# Shaping a minibinder for a DUF1272 protein

An aspartate beside two consecutive cysteines marks this site on a DUF1272 domain-containing protein from Gluconacetobacter.

Target sequence, possibly a single domain: MLEMRPNCECCDRDLPPSDMGALICSFECTFCVSCAENRLGGRCPNCGGNLVARPTRADHFLEKSPASTTRVLKPEGCAPSFG

Starting 65-residue minibinder: PKWKLKLYEGENGKYARVYYKGEKSFLLFYDKNGKPKIEKMADSDAPPLSEEEKRAIFAEFKALQ

The two are predicted to dock like this:
């Protein structure tokens, strides 16, 4: 089952399941669109694969299969923020 | 103090958000060498922290471990 993670690994921005600005790699590492563009150049720093838009999960399925609460923060894998 | 910490348990260890004057302003985390780091969040307007402020924030973070 696709793991829906709670935050951007670069900047810690919350990315709840309804947020359309979350991108994932094939291993489900999760980043916000700003960091994917500005700090990662569209590639996952963990596996090197491309980043694609995370699909949404319908609300009634979120009740049965909730998003992960496990937070991953690895700013050092991401290019420095410019502001 | 002008700041407060909110702790989080991350998969790679504990980290914190620093709320400066009530505004989410900085991230506080350990680097891969175990050294504490602080980064300003991209959407924050907070001023740079003084060295005294950084020292106090790091001390509180370590004490909460």

That aspartate, target D12, meets binder Y15, R17 and L27. The binder's strands and loops also lie against target R71 to E76. All structures and binding effects here, however plausible, are computed rather than measured. Each mutant is compared with the parent sequence, the best design so far, and its mutations are dropped unless stated otherwise.

## 1. E39L

Problem: Binder E39, on strand 4, only grazes target R39 and P75. What does leucine do here?

Solution: It is predicted to stabilize the complex and is kept. L39 rests against target P75, whose ring probably suits a nonpolar neighbor. Binder K24 gains a hydrogen bond to the target's C11 backbone, and binder F29 replaces D31 in packing against target E76.

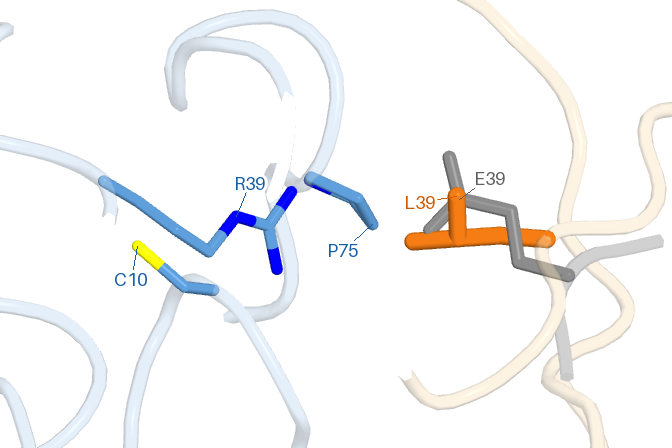
E39L, with the old side chain gray, the new one orange, and target C10, R39 and P75 blue. Dashes in these pictures mark polar contacts in a single prediction; some don't hold up in repeat predictions, and the text doesn't count them.

## 2. F29Y

Problem: Binder F29, on strand 3, lies against target P75 and E76. Does adding a hydroxyl help?

Solution: Computed binding goes down. Y29 keeps the packing and hydrogen-bonds to E76, but binder K24 loses its bond to target C11, which may offset the gain.

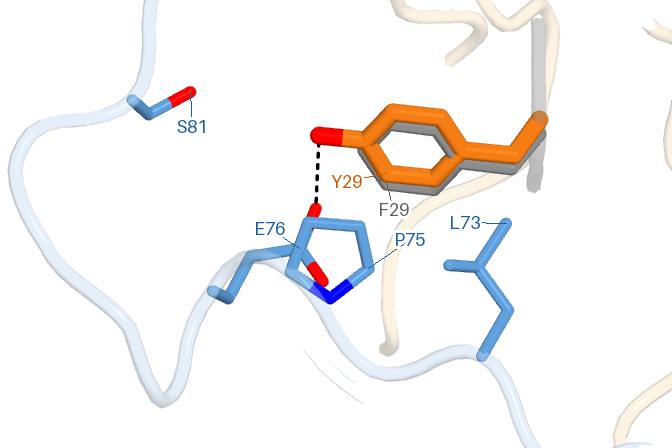
F29Y beside target L73, P75 and E76.

## 3. E11K

Problem: Binder loop residue E11 touches target T70 and V72 and bonds backbone to backbone with R71. What does reversing its charge do?

Solution: The mutant ranks about the same. K11 keeps those contacts, which apparently depend little on charge.

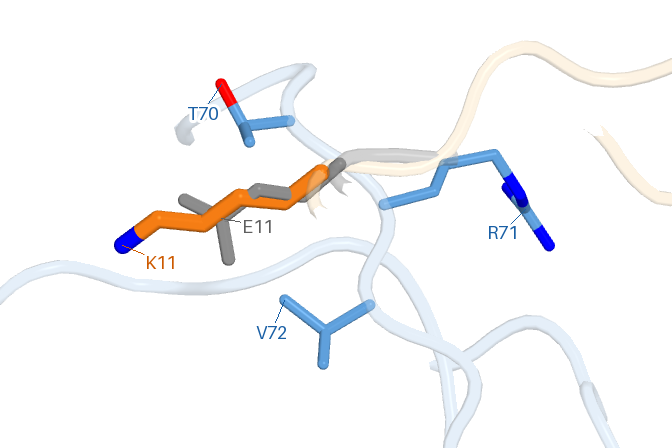
E11K beside target T70, R71 and V72.

## 4. E9P

Problem: Binder E9, on strand 1, just brushes target R71. Is proline tolerated?

Solution: The mutant is far less likely to bind, by the model, and cannot be placed reliably. Proline lacks a backbone NH and may distort the strand.

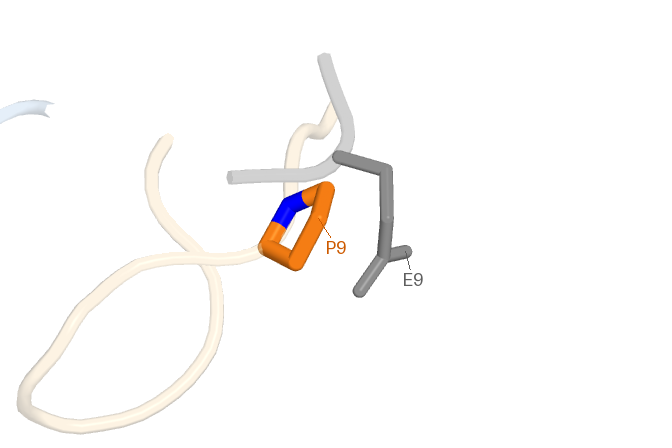
The E9P mutation in the binder.

## 5. E11D and D31N

Problem: Binder E11 lies along target T70 to V72, while binder D31 sits near the similarly charged target E76. What follows from shortening one and neutralizing the other?

Solution: The pair is computed to be strongly unfavorable, leaving the binding geometry uncertain. The parent's contacts do not explain this.

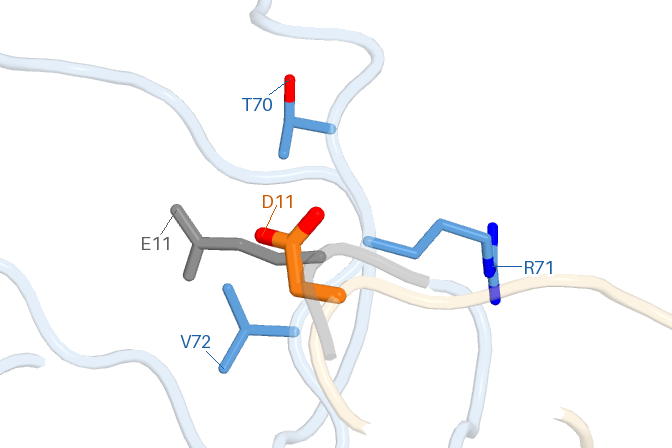
E11D near target T70, R71 and V72.

## 6. Y15F and L27N

Problem: Binder Y15, on strand 2, hydrogen-bonds to target D12 and R71. Binder L27, on strand 3, covers target C11, D12 and L73. How do phenylalanine and asparagine fare?

Solution: Computed binding falls sharply, and no dependable arrangement emerges. Losing the hydroxyl, making the leucine position polar, or both could be responsible.

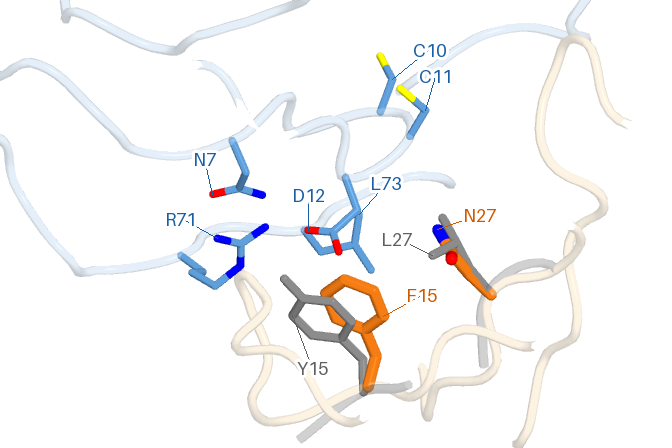
Y15F and L27N laid onto the parent's pose, near target C11, D12, R71 and L73.

## 7. Y15V and R17E

Problem: Binder Y15 bonds to target D12 and R71, and its strand neighbor R17 forms salt bridges with target D12 and D14. Can valine and glutamate substitute?

Solution: This mutant ranks far lower, with no trustworthy placement. Valine cannot make tyrosine's hydrogen bonds, and glutamate probably repels the aspartates, but their effects are not separated.

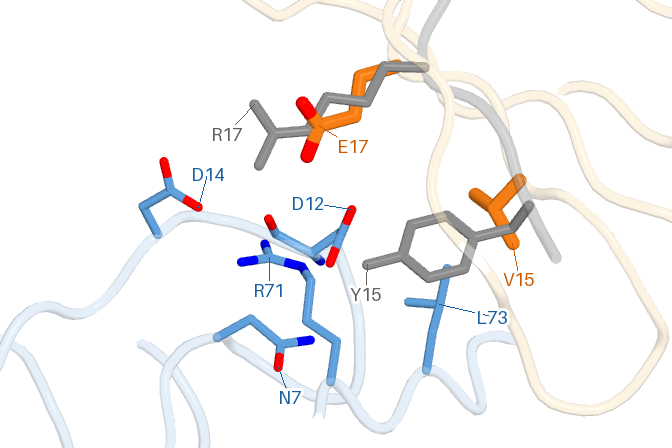
Y15V and R17E near target D12, D14 and R71.

## 8. F29H and A42V

Problem: Binder F29 meets target P75 and E76, whereas binder loop residue A42 has no lasting contact. What happens when both change?

Solution: The mutations are predicted to destabilize the complex greatly, leaving its structure uncertain. Histidine may be too polar for P75, though valine could also disturb its loop.

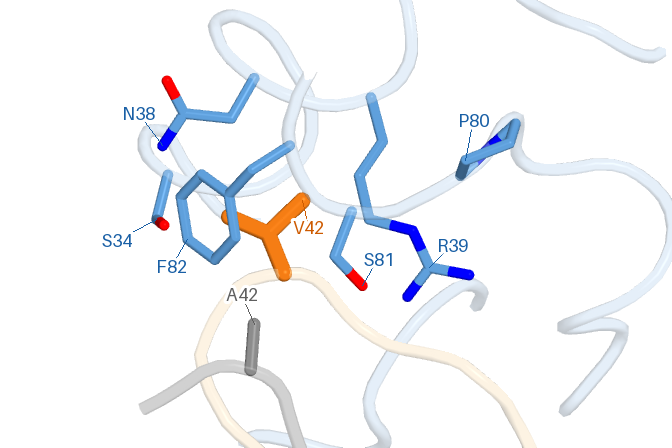
A42V laid onto the parent's pose, near target N38, R39 and F82.

## 9. R17F and K37R

Problem: Binder R17 pairs with target D12 and D14, and binder K37, on strand 4, scarcely reaches target E76. Do phenylalanine and arginine suit these places?

Solution: By the model, binding becomes much less likely, with no clear docking geometry. Lost salt bridges are a plausible cause, although K37R may contribute.

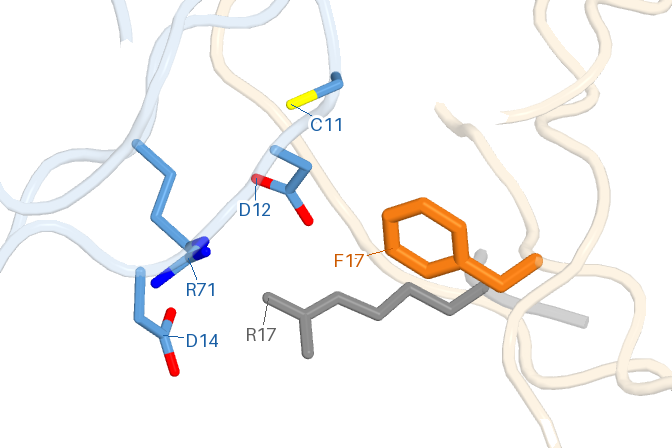
R17F beside target D12, D14 and R71.

## 10. K24R and K37P

Problem: Binder K24, on strand 3, bonds to the target's C11 backbone, while binder K37 grazes target E76. What comes of replacing both lysines?

Solution: Computed binding drops steeply, and the binder's position is unresolved. Proline may disrupt strand 4, or the bulkier arginine may fit poorly.

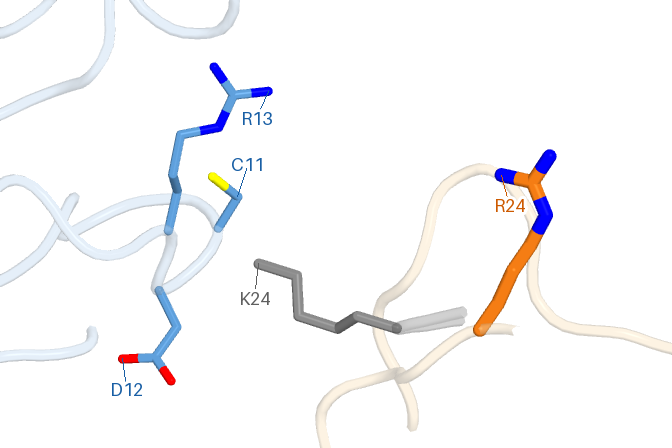
K24R beside target C11, D12 and R13.

## 11. N12K and F29N

Problem: Binder loop residue N12 skims target L73 and K74, and binder F29 rests on target P75 and E76. How do lysine and asparagine compare?

Solution: They rank far lower and yield no reliable complex. Removing the ring probably costs packing, but N12K could share the blame.

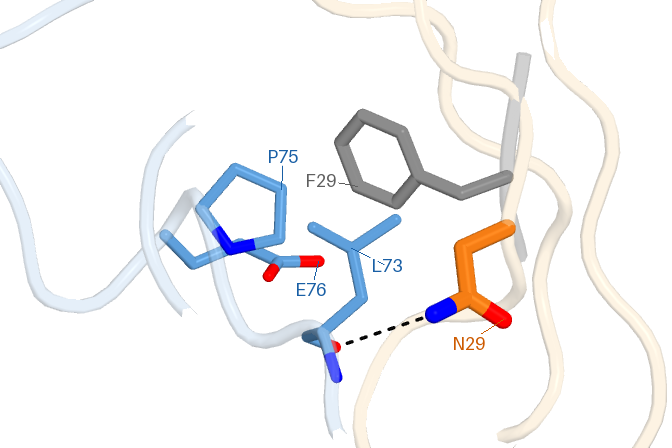
F29N near target L73, P75 and E76.

## 12. E11K and E23K

Problem: Binder E11 contacts target T70 to V72, while binder E23, on strand 3, has no consistent target partner. What if both become lysine?

Solution: Computed binding goes up, and both mutations enter the parent sequence. The contacts are unchanged. Since E11K alone made little difference, E23K seems to matter, alone or with it, perhaps by easing long-range repulsion from target D12 and D14.

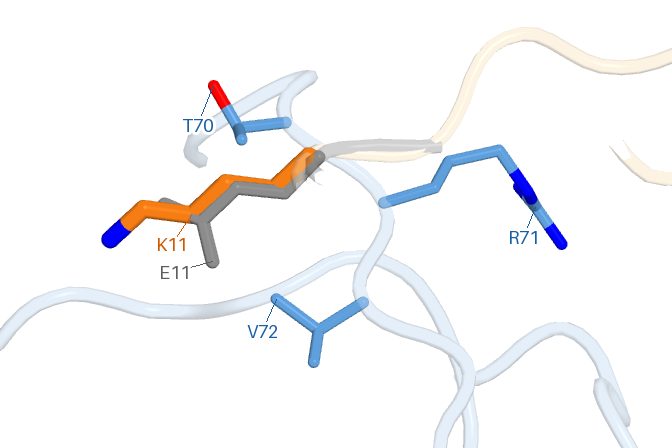
E11K alongside target T70, R71 and V72.

## 13. F29Y and D31L

Problem: Binder F29 touches target P75 and E76, and binder D31 holds a negative charge near that glutamate. What do tyrosine and leucine do together?

Solution: The pair is computed to be favorable and is carried forward. Y29 keeps the packing, and target E76 gains a hydrogen bond from Y29, packing from L31 and a salt bridge with binder K37. F29Y alone ranked lower in an earlier parent, so replacing the repelling aspartate probably makes the difference.

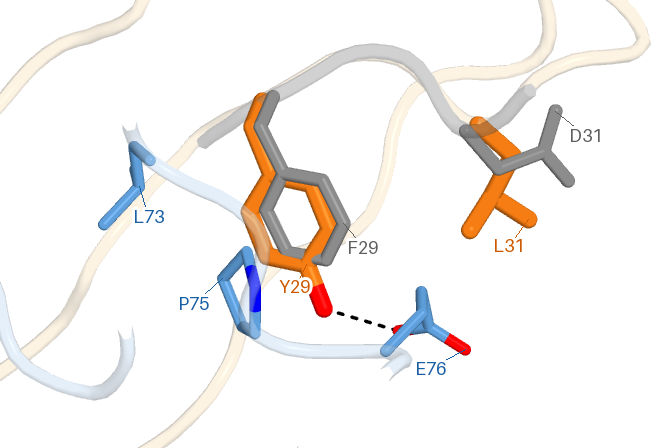
F29Y and D31L beside target L73, P75 and E76.

## 14. K37N

Problem: Binder K37 now forms a salt bridge with target E76. Can asparagine stand in?

Solution: The mutation is predicted to destabilize the complex. N37 makes no lasting target contact, presumably because it is short and uncharged.

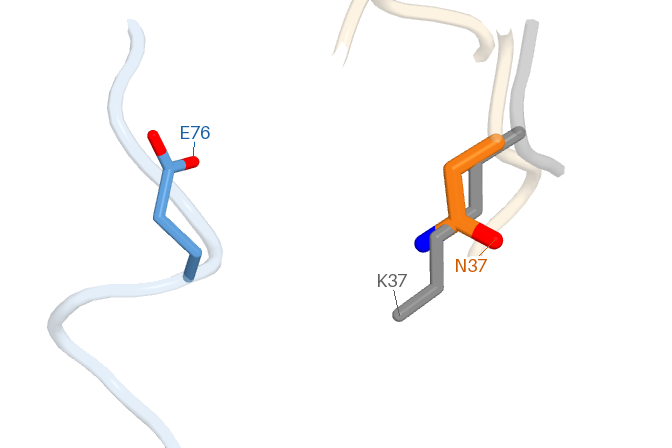
K37N near target E76.

## 15. Y8F and M41R

Problem: Binder Y8, on strand 1, leans on target R71, and binder loop residue M41 brushes target C11. What do phenylalanine and arginine bring?

Solution: The mutant ranks much lower. F8 keeps the packing, R41 bonds to the target's C11 backbone, and binder K24 pairs with target D14. However, binder K24 and R17 lose their bonds to the target backbone at C11 and D12. This rearrangement may be costly, though neither mutation is isolated.

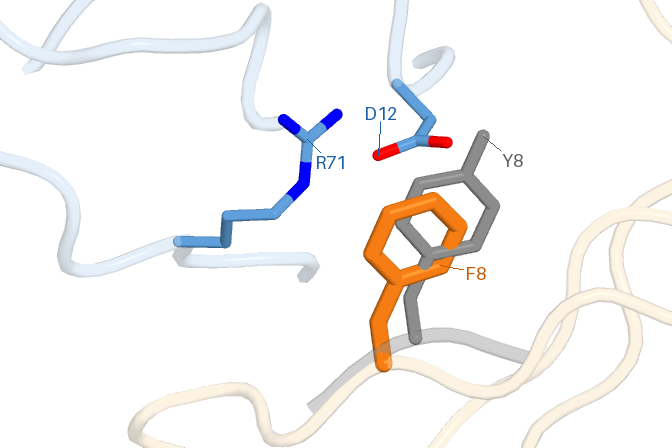
Y8F beside target D12 and R71.

## 16. R17H and L27M

Problem: Binder R17 engages target D12 and D14, and binder L27 fits against target C11, D12 and L73. Will histidine and methionine serve?

Solution: They are computed to be highly unfavorable, with no convincing bound arrangement. Histidine, shorter and mostly neutral, probably forfeits the salt bridges, and methionine may pack differently.

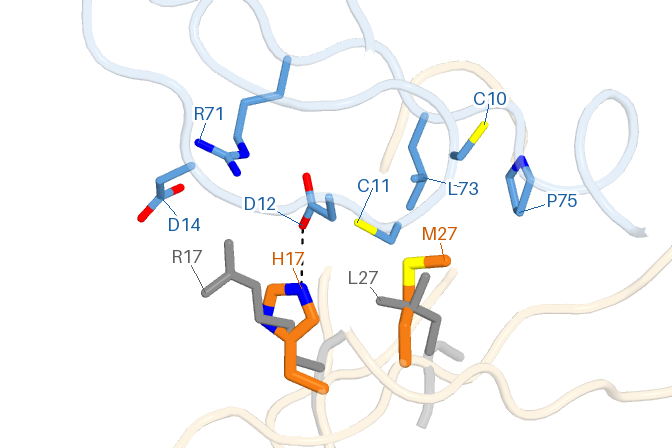
R17H and L27M near target C11, D12, D14 and L73.

## 17. Y29N

Problem: Binder Y29 lies against target P75 and E76 and hydrogen-bonds to the latter. How does a smaller polar side chain fare?

Solution: Computed binding goes far down, and placement becomes unreliable. Asparagine can still form hydrogen bonds, so the ring's reach and packing surface are probably what is missing.

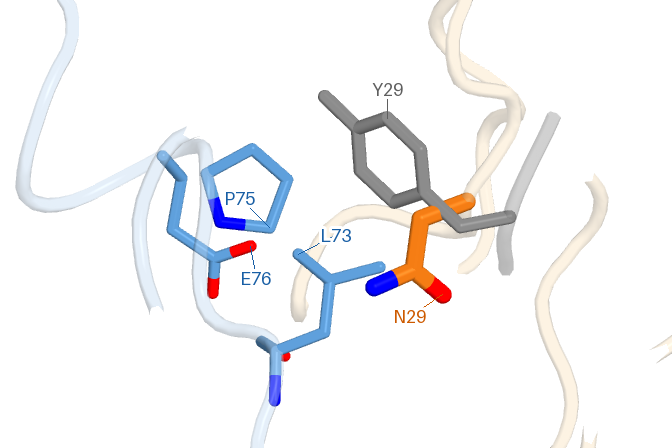
Y29N beside target L73, P75 and E76.

## 18. K37F and L39V

Problem: Binder K37 pairs with target E76, while binder L39 now only skims target R39 and P75. What do phenylalanine and valine change?

Solution: The model makes this mutant far less likely to bind. F37 finds no regular partner, V39 just reaches target F82, and binder Y29 stops packing against target E76. The lost salt bridge probably contributes, as with K37N.

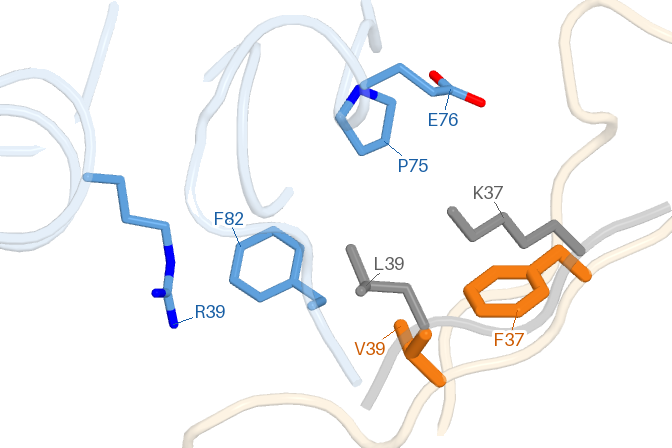
K37F and L39V near target R39, P75, E76 and F82.

## What this target wants

The best design carries E11K, E23K, F29Y, D31L and E39L. It ranks far higher than the start, and its interface is predicted with confidence.

Final sequence: PKWKLKLYEGKNGKYARVYYKGKKSFLLYYLKNGKPKILKMADSDAPPLSEEEKRAIFAEFKALQ

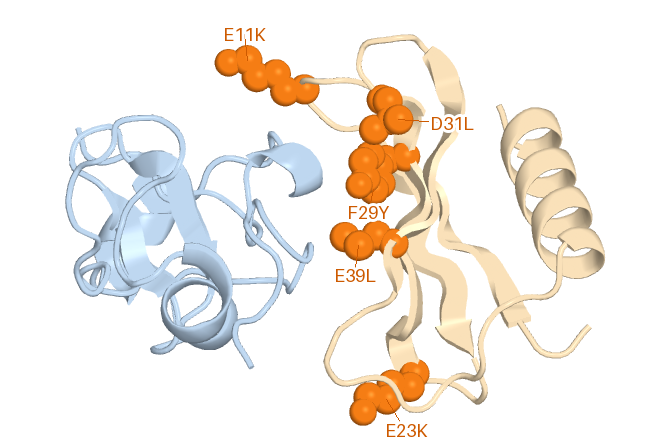
The final complex, with the target pale blue, the binder pale orange and mutated side chains as orange spheres.

Around target D12, the predictions favor keeping binder R17 for salt bridges, Y15 and K24 for hydrogen bonds, and L27 for nonpolar packing, although each was changed only alongside another mutation. Binder Y8 and the backbone at position 11 hold target R71.

Around target P75 and E76, they favor an aromatic ring at binder position 29 (tyrosine when paired with L31), lysine at 37 and leucine at 39. Lysine at 23 appears useful even without direct contact. They disfavor acidic side chains near the target's acids, small polar residues at binder position 29, and proline within the binder's strands.